# Nanobody changes against a polymerase beta nucleotidyltransferase domain

A lone aspartate on a strand stands out amid the aromatic and aliphatic side chains of this site. The target is a polymerase beta nucleotidyltransferase domain-containing protein, and the binder is a nanobody.

Target: MELEKLPKSIQDELNIAKEIILTAGAKEIYIFGSIARGDYSDNSDIDLAIIGLEKSKFFHVYGELLEKLRHDIDVIGLDYDNEFSTELKKSGTLIRVA

Starting nanobody: QVQLQESGGGLVQAGGSLRLSCATSTHTYSFRFMAWFRQAPGKEREFVAVLLIRDGITDYANSVKNRFTISRDNAKNTVYLQMNSLKPEDTAVYYCAATEKRISFKEEYSYDNWGQGTQVTVSS

Backbone model:
């Protein structure tokens, strides 16, 4: 998928999210869910998977994203060793955005 | 209708421990957040602890950090609050709460599923 072809509203939100998450020390950011599958509209949820963010910073980052973004968002730690992240890596579509 | 039911409250001496349980009528992974709040007499309901269901990540109010631990058993559809080093100021009715929404997780108004509460009384 070409990220430049996403709606401007989603591109702007992704840029804000990338700045917040990378500033907090994360190493990699991916999208998943409807946007990653190409099944989206201007109001689609933005689902983000991250690598390299210290667990102690997660809720602070999540709070900033909720405050700054207009779209509904979900954030998961892809490297946090849980069943959801394992299944997402195995069977989900992940598209790197940072 | 999702049903939440707290149990495990009671009377305990200061310095003691209790474990609260919150049983749910549905799988816990259907929620985004599950949390504990508490309300002392004459006070507003206040945030205690939260569990982000998918990631297993937890956060705590400063007043309970390092003394309380939120956890879960997905096989039993149950969330726990382990309370150690209890103080008289921890005396309150403790409520379990849950939401599927992507909203502020420390605010009472963010939760649309609540239990009836369980009393914890800590004597000096």
């Amino acid at each position: 998928m070409e990220l430049e072809k996403l709606p401007k509203s989603i591109q702007d939100e992704l840029n804000i999210a990338k700045e917040i998450i990378l500033t907090a020390g994360a190493k990699e950011i991916y999208i998943f869910g409807s946007i990653a599958r190409g099944d989206y509209s201007d109001n689609s949820d933005i689902d983000l998977a991250i690598i390299g963010l210290e667990k102690s910073k997660f809720f602070h980052v999540y709070g900033e994203l909720l405050e700054k973004l207009r779209h509904d968002i979900d954030v998961i730690g892809l490297d946090y060793d849980n069943e959801f992240s394992t299944e997402l890596k195995k069977s989900g579509t992940l598209i790197r955005v940072a | 209708q999702v049903q939440l039911q707290e149990s495990g409250g009671g009377l305990v001496q200061a310095g003691g421990s209790l474990r609260l349980s919150c049983a749910t009528s549905t799988h816990t992974y259907s929620f985004r957040f599950m949390a504990w709040f508490r309300q002392a007499p004459g006070k507003e309901r206040e945030f205690v602890a939260v569990l982000l269901i998918r990631d297993g990540i937890t956060d705590y109010a400063n007043s309970v950090k390092n003394r309380f631990t939120i956890s879960r058993d997905n096989a039993k559809n149950t969330v726990y609050l382990q309370m150690n080093s209890l103080k008289p100021e921890d005396t309150a009715v403790y409520y379990c709460a849950a939401t599927e929404k992507r909203i502020s997780f420390k605010e009472e108004y963010s939760y649309d599923n609540w239990g009836q509460g369980t009393q914890v009384t800590v004597s000096s």

All structures and binding outcomes here are computational estimates, and none has been measured. Numbering runs sequentially along each chain, without an antibody scheme. Each variant is built on, and compared with, the best design so far, initially a nanobody that cannot be placed reliably on the target.

## V50A

Shortening the binder's Val50 in CDR2 is computed to be unfavorable. Neither version has a dependable binding mode, so contacts cannot explain the result. Valine stays.

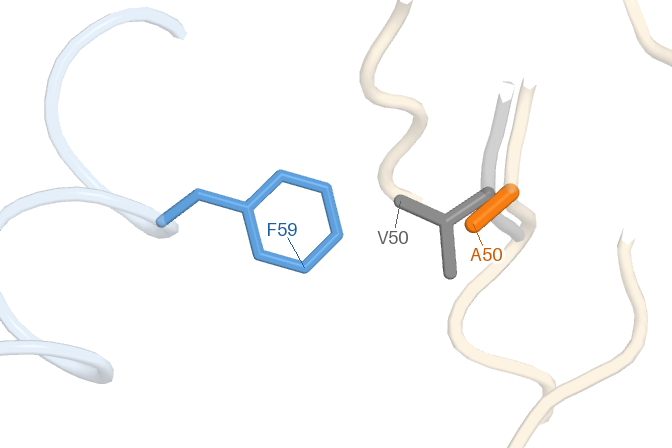
V50A near target Phe59, with the old side chain gray, the new one orange and target residues blue. Each close-up shows one of several predicted models, with close polar atoms joined by dashes; a bond that most other predictions lack is treated as absent in the text.

## I57L

This CDR2 change is computed to be neutral and is not kept. The variant does settle into a defined position, with binder Leu57 against target Lys55, Phe58, Phe59 and Tyr80, a largely aromatic surface suited to an aliphatic side chain.

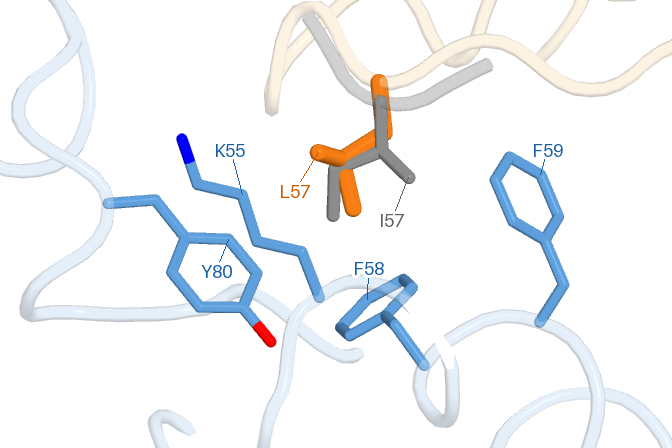
I57L with target Lys55, Phe58, Phe59 and Tyr80.

## R32E

Reversing the charge at binder position 32, in CDR1, is computed to be unfavorable. Placement is uncertain both before and after, leaving the cause open. Arginine stays.

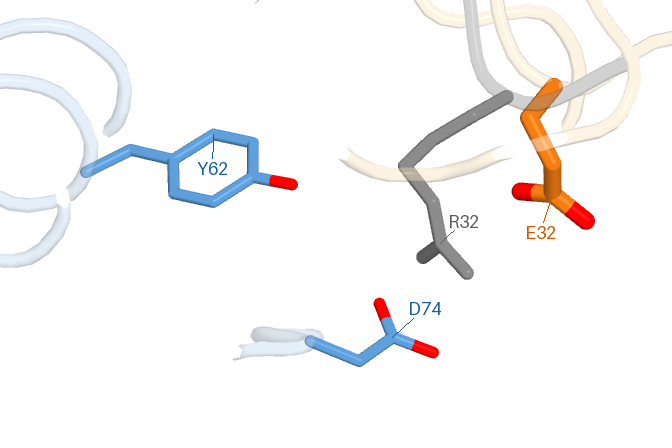
R32E with target Tyr62 and Asp74.

## D55E/T58A/R102S/S104R

Together, these changes are computed to be favorable, and all are carried forward. The nanobody now docks in a defined way. In CDR2, its Glu55 rests against target Tyr80 and its Ala58 grazes target Phe59.

In CDR3, binder Ser102 hydrogen-bonds to target Tyr62 and the Ile73 backbone, while binder Arg104 brushes target Leu66 and Glu67. A small hydroxyl plausibly fits well between helix and strand, but no single change can be credited.

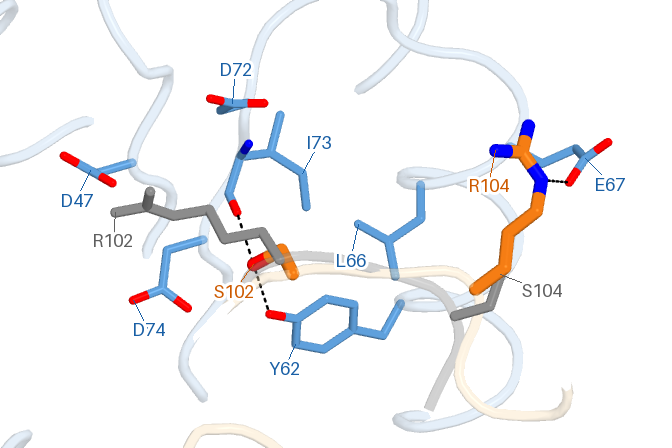
R102S and S104R with target residues including Tyr62, Leu66, Glu67 and Ile73.

## R32H

Histidine at binder position 32 is computed to be unfavorable and is not adopted. Arg32 forms a salt bridge with target Asp74 and a hydrogen bond to the target Val75 backbone. With the shorter, mostly neutral histidine, the docking becomes uncertain, suggesting that this particular design relies on arginine's reach and charge.

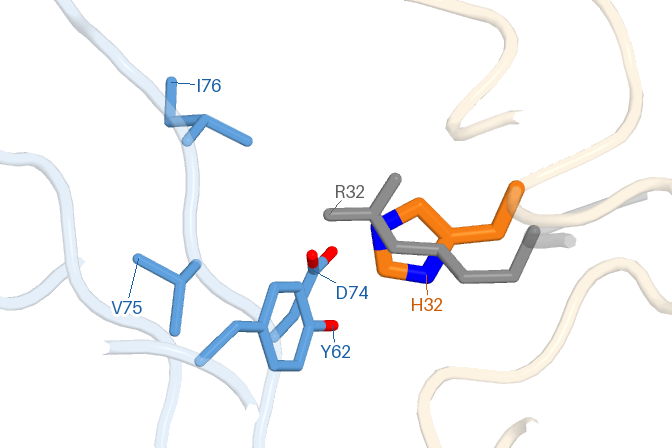
R32H with target Tyr62, Asp74, Val75 and Ile76.

## L52D

L52D, in CDR2, is computed to be favorable and joins the best design so far. Binder Leu52 lies against target Phe58, Phe59 and Tyr62, whereas aspartate touches only Phe59.

Nearby, binder Glu55 gains contact with target Ile76 and hydrogen bonds to target Asn82 and the Gly77 backbone. Giving up hydrophobic contact may let the loop sit where these bonds can form.

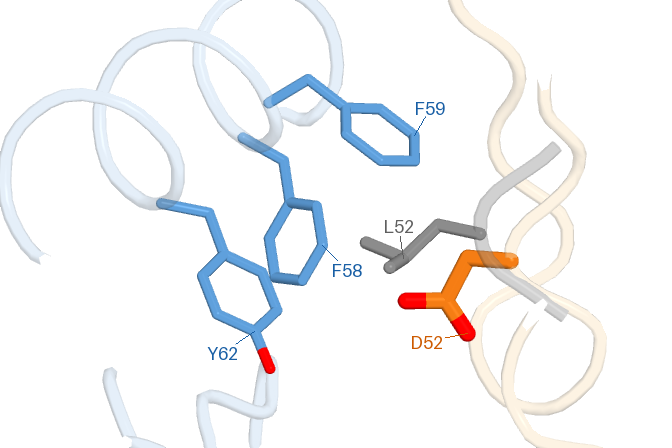
L52D with target Phe58, Phe59 and Tyr62.

## M34V/I57L/K101R/S110G

This set is computed to be favorable and is retained. Binder Leu57 meets the same target residues as isoleucine: Lys55, Phe58, Phe59 and Tyr80. The other changed positions have no lasting target contact before or after, and binder Phe33 loses touch with target Phe59. The contacts do not account for the gain.

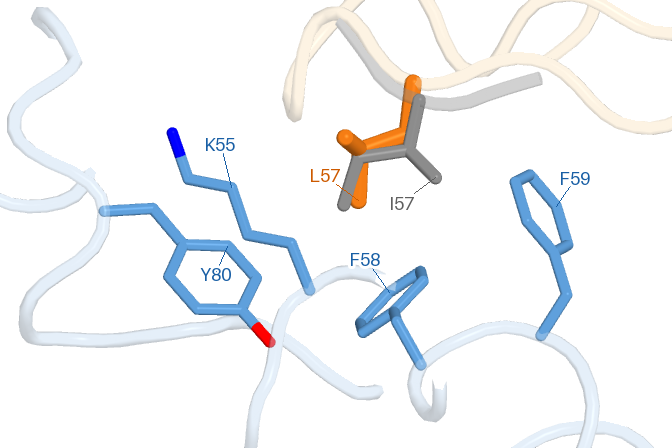
I57L with target Lys55, Phe58, Phe59 and Tyr80.

## F31L/R32H/E100R/Y109E

In combination, these changes are computed to be favorable, and they are kept. Binder Arg32 had lain against target Tyr62 and bonded to Asp74 and the Val75 backbone, while His32 only skims Tyr62 and Asp74. Binder Ser102 also loses a hydrogen bond to target Asp74.

Binder positions 31, 100 and 109 stay off the interface, so the contacts leave the gain unexplained. R32H, unfavorable alone in an earlier design, is evidently tolerated in this setting.

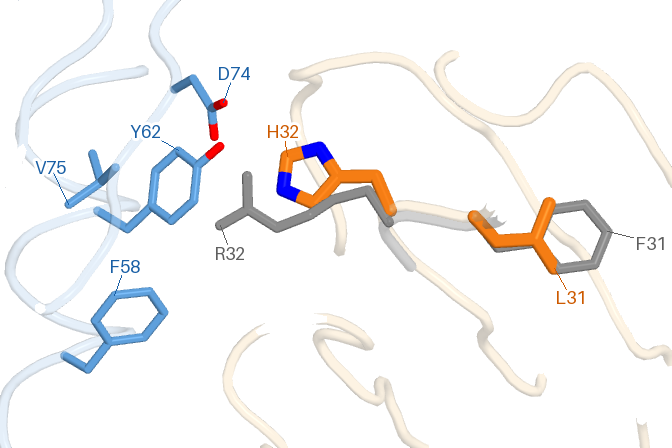
R32H and F31L with target Phe58, Tyr62, Asp74 and Val75.

## R54W/L57M/S102H/F105D

The variant is computed to be strongly unfavorable and is discarded. Binder Arg54 had paired with target Asp74, lain against Phe84 and made a backbone hydrogen bond to Asn82. Binder Phe105 had covered target Phe59, Tyr62 and Leu66, with binder Leu57 on its aromatic patch and Ser102 beside target Asp74.

No reliable docking remains. Removing a salt bridge and putting a carboxylate against a hydrophobic helix face are both plausible causes.

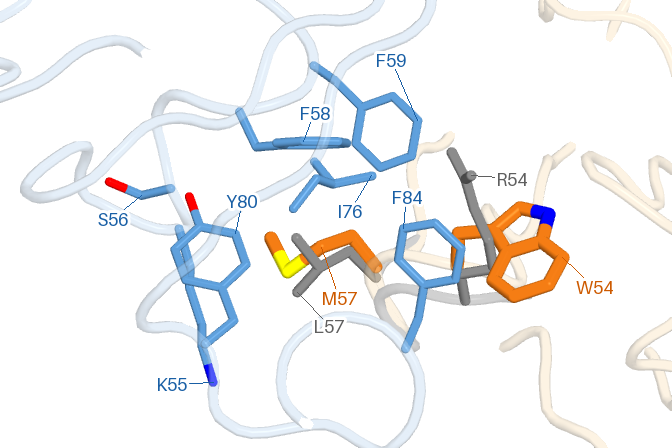
R54W and L57M laid onto the earlier design's pose, with target residues including Phe58, Phe59, Tyr80 and Phe84.

## E55A

Trimming binder Glu55 to alanine is computed to be unfavorable, so glutamate stays. Alanine still touches target Phe58 and makes a backbone hydrogen bond to Asn82, but no longer reaches Ile76 or the Gly77 backbone. Binder Val50 also leaves target Phe59, while binder Tyr29 picks up target Glu83. Glutamate's length and hydrogen-bonding tip both appear useful.

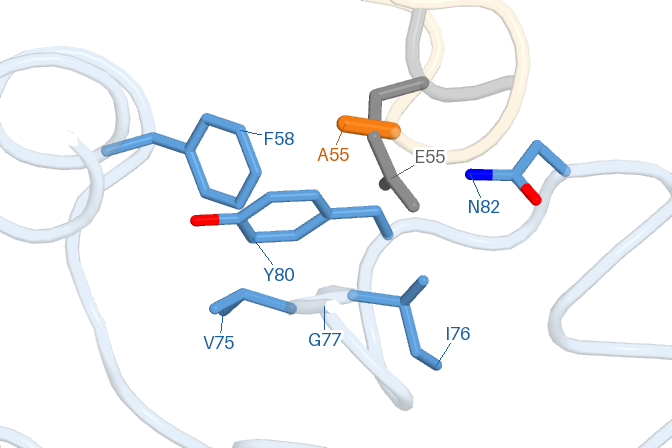
E55A with target residues including Phe58, Ile76, Gly77 and Asn82.

## E108A

Removing this CDR3 charge is computed to be neutral, and the change is not kept. Neither side chain at binder position 108 holds a contact with the target, consistent with the lack of effect.

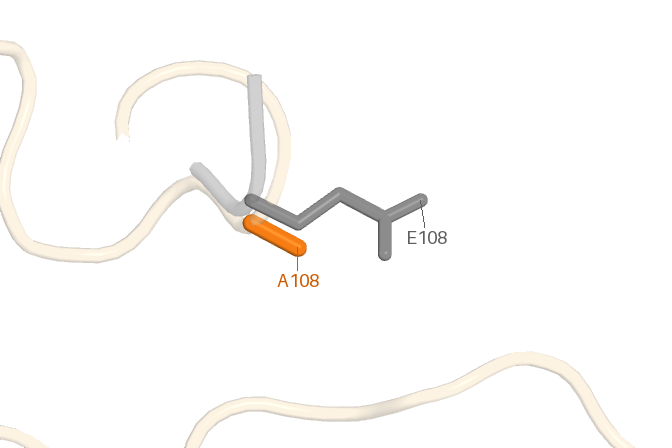
E108A, with no target residue close enough to draw.

## F105M

Methionine in place of binder Phe105 is computed to be unfavorable and is set aside. The ring spans target Phe59, Tyr62 and Leu66, but methionine reaches only Phe59. A broad, rigid side chain seems to cover this helix face better than a flexible one.

CDR2 also loosens: its Val50, Glu55 and Leu57 lose target Phe59, Asn82 and Tyr80, respectively. A new backbone hydrogen bond from binder Ile103 to target Tyr62 does not compensate.

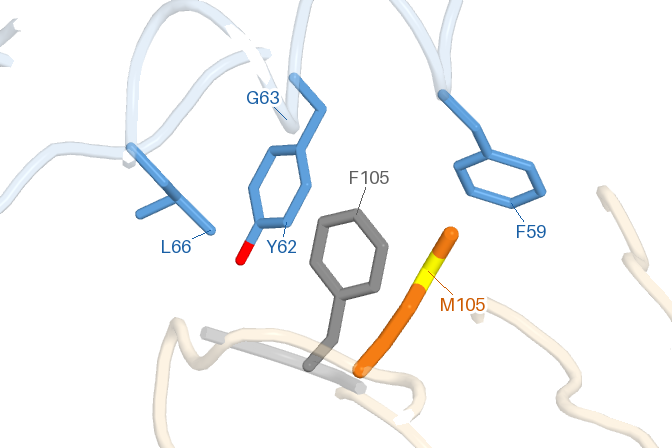
F105M with target Phe59, Tyr62, Gly63 and Leu66.

## R54V/E55Y/D59M/R104Y

These changes are computed to be strongly unfavorable, and none is kept. They remove binder Arg54, which paired with target Asp74, and binder Glu55, which bonded to target Gly77 and Asn82. They also replace binder Asp59, beside target Phe59, and binder Arg104, which bonded to the target Leu66 backbone. The complex becomes ill-defined, perhaps because so many polar anchors disappear at once.

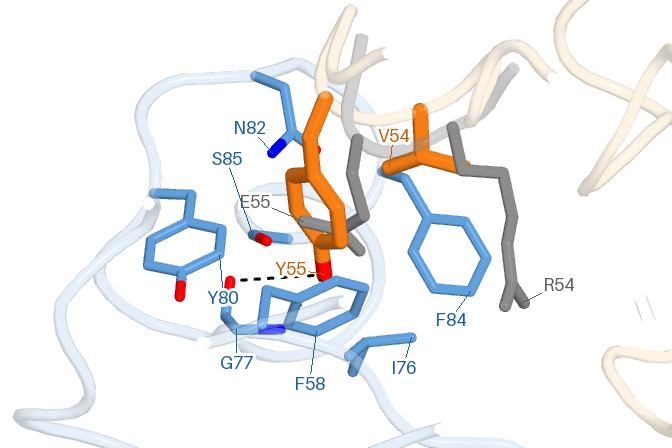
E55Y and R54V with target residues including Ile76, Gly77, Asn82 and Phe84.

## T99S/R100Q/S102R/E108S

This CDR3 combination is computed to be unfavorable and is dropped. Binder Arg102 keeps serine's contact with target Asp74 and adds a salt bridge to it, and binder Ile103 gains a backbone hydrogen bond to target Tyr62. However, binder Phe105 loses target Leu66. The other changed positions remain off the interface. The larger residue at 102 may shift the loop, though its effect is not isolated.

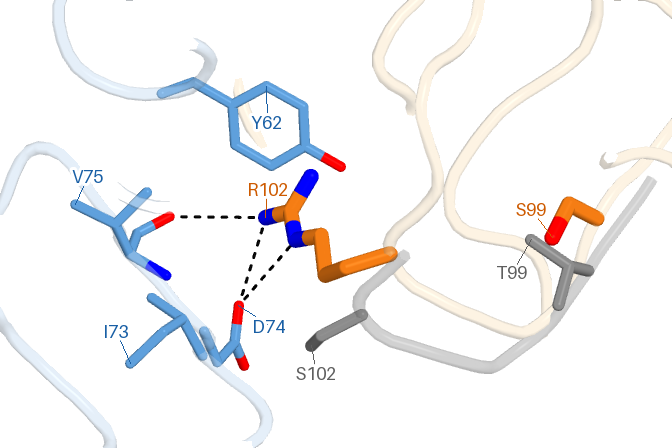
S102R and T99S with target Tyr62, Ile73, Asp74 and Val75.

## D52R

Arginine at binder position 52 is computed to be unfavorable, so aspartate stays. Where aspartate touches only target Phe59, arginine adds Phe58, a salt bridge with Asp74 and a hydrogen bond to the Val75 backbone. Binder His32 and Ser102 gain contacts too.

Yet binder Glu55 loses its hydrogen bond to target Asn82, a bond also absent with Leu52. Larger side chains at 52 may keep CDR2 from seating well.

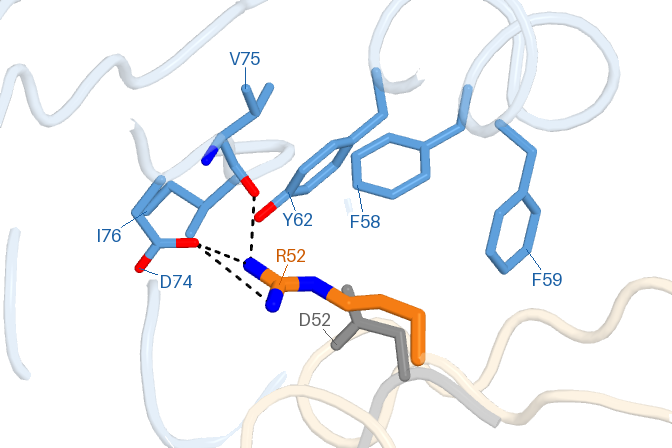
D52R with target residues including Phe58, Phe59, Asp74 and Val75.

## R54K/D59N/S102T/R104K

Although chemically conservative, this set is computed to be strongly unfavorable and is not adopted. Binder Lys54 and Asn59 keep their predecessors' contacts. Binder Thr102 trades target Asp74 for Tyr62 and Ile73, and binder Lys104 swaps the hydrogen bond to the target Leu66 backbone for a salt bridge with Glu67.

Binder Phe105 loses target Tyr62 and Leu66. That loss may contribute, but the contacts do not fully explain so large a drop.

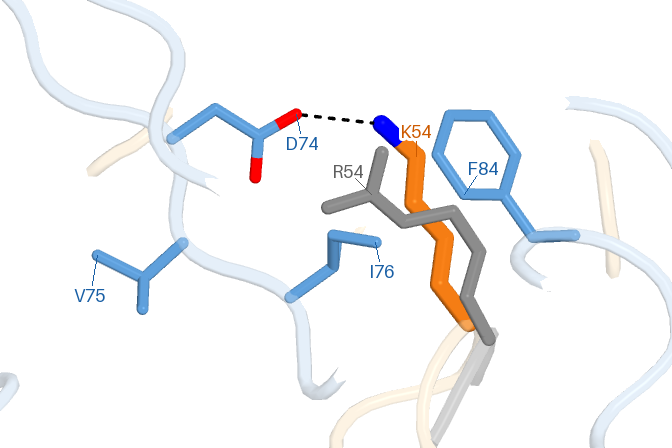
R54K with target Asp74, Val75, Ile76 and Phe84.

## V50I/D52I/D59I/R104L

These hydrophobic replacements are computed to be strongly unfavorable and are discarded. Binder Val50, Asp52 and Asp59 had all touched target Phe59, and binder Arg104 had bonded to the target Leu66 backbone. The variant cannot be placed with confidence. The isoleucines may crowd target Phe59, and leucine's side chain cannot donate a hydrogen bond.

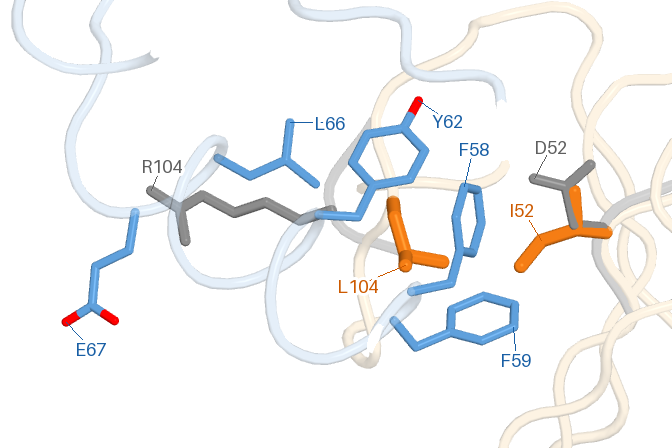
R104L and D52I laid onto the earlier design's pose, with target residues including Phe59, Tyr62 and Leu66.

## T99S

On its own, T99S is computed to be favorable and is kept. Binder position 99 stays off the interface with either side chain. However, binder His32 and Ser102 gain hydrogen bonds to target Tyr62, and binder Phe105 adds contact with target Gly63. Removing a methyl group at the base of CDR3 may let the loops settle closer to the helix.

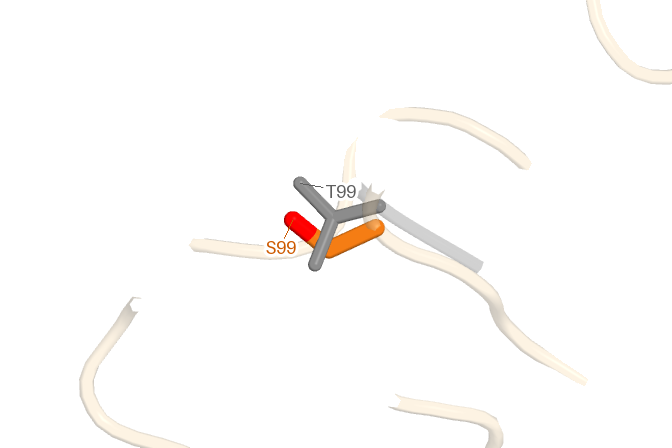
T99S, with no target residue close enough to draw.

## The resulting design

The T99S variant is the best overall, with a confidently modelled interface and predicted binding far better than that of the starting nanobody.

Final nanobody: QVQLQESGGGLVQAGGSLRLSCATSTHTYSLHFVAWFRQAPGKEREFVAVLDIREGLADYANSVKNRFTISRDNAKNTVYLQMNSLKPEDTAVYYCAASRRSIRFKEEEGYDNWGQGTQVTVSS

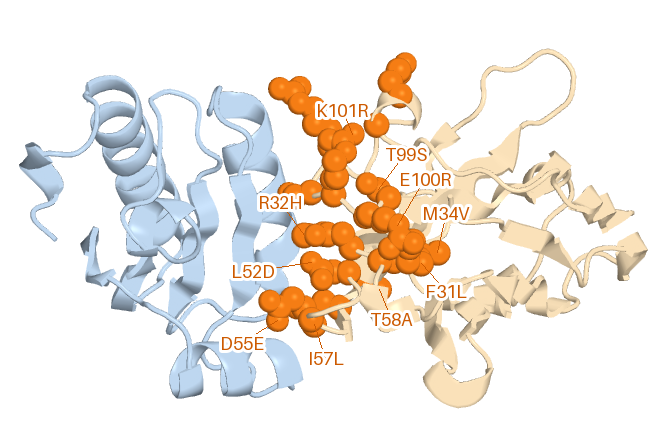
The final complex, with the target pale blue, the binder pale orange and side chains that differ from the start as orange spheres.

## What the target wants

The predictions favor hydrophobic cover for the target's helix face: phenylalanine at binder position 105 across Phe59, Tyr62, Gly63 and Leu66, and leucine or isoleucine at 57 against Phe58, Phe59 and Tyr80.

Along the target's strand and adjoining loop, they favor polar anchors. Binder Glu55 reaches target Gly77 and Asn82, helped apparently by a short aspartate at 52. Binder Arg54 pairs with target Asp74, and binder Arg104 bonds to the target Leu66 backbone on the helix, although the support for both arginines comes only from combined changes. Binder His32 and Ser102 supply hydrogen bonds to target Tyr62, with serine preferred to threonine at 99.

The predictions argue against shortening binder Glu55, replacing the Phe105 ring, or putting bulk at 52. Extra salt bridges also deserve caution: variants that add one to target Asp74 or Glu67 while losing existing contacts are computed to be unfavorable.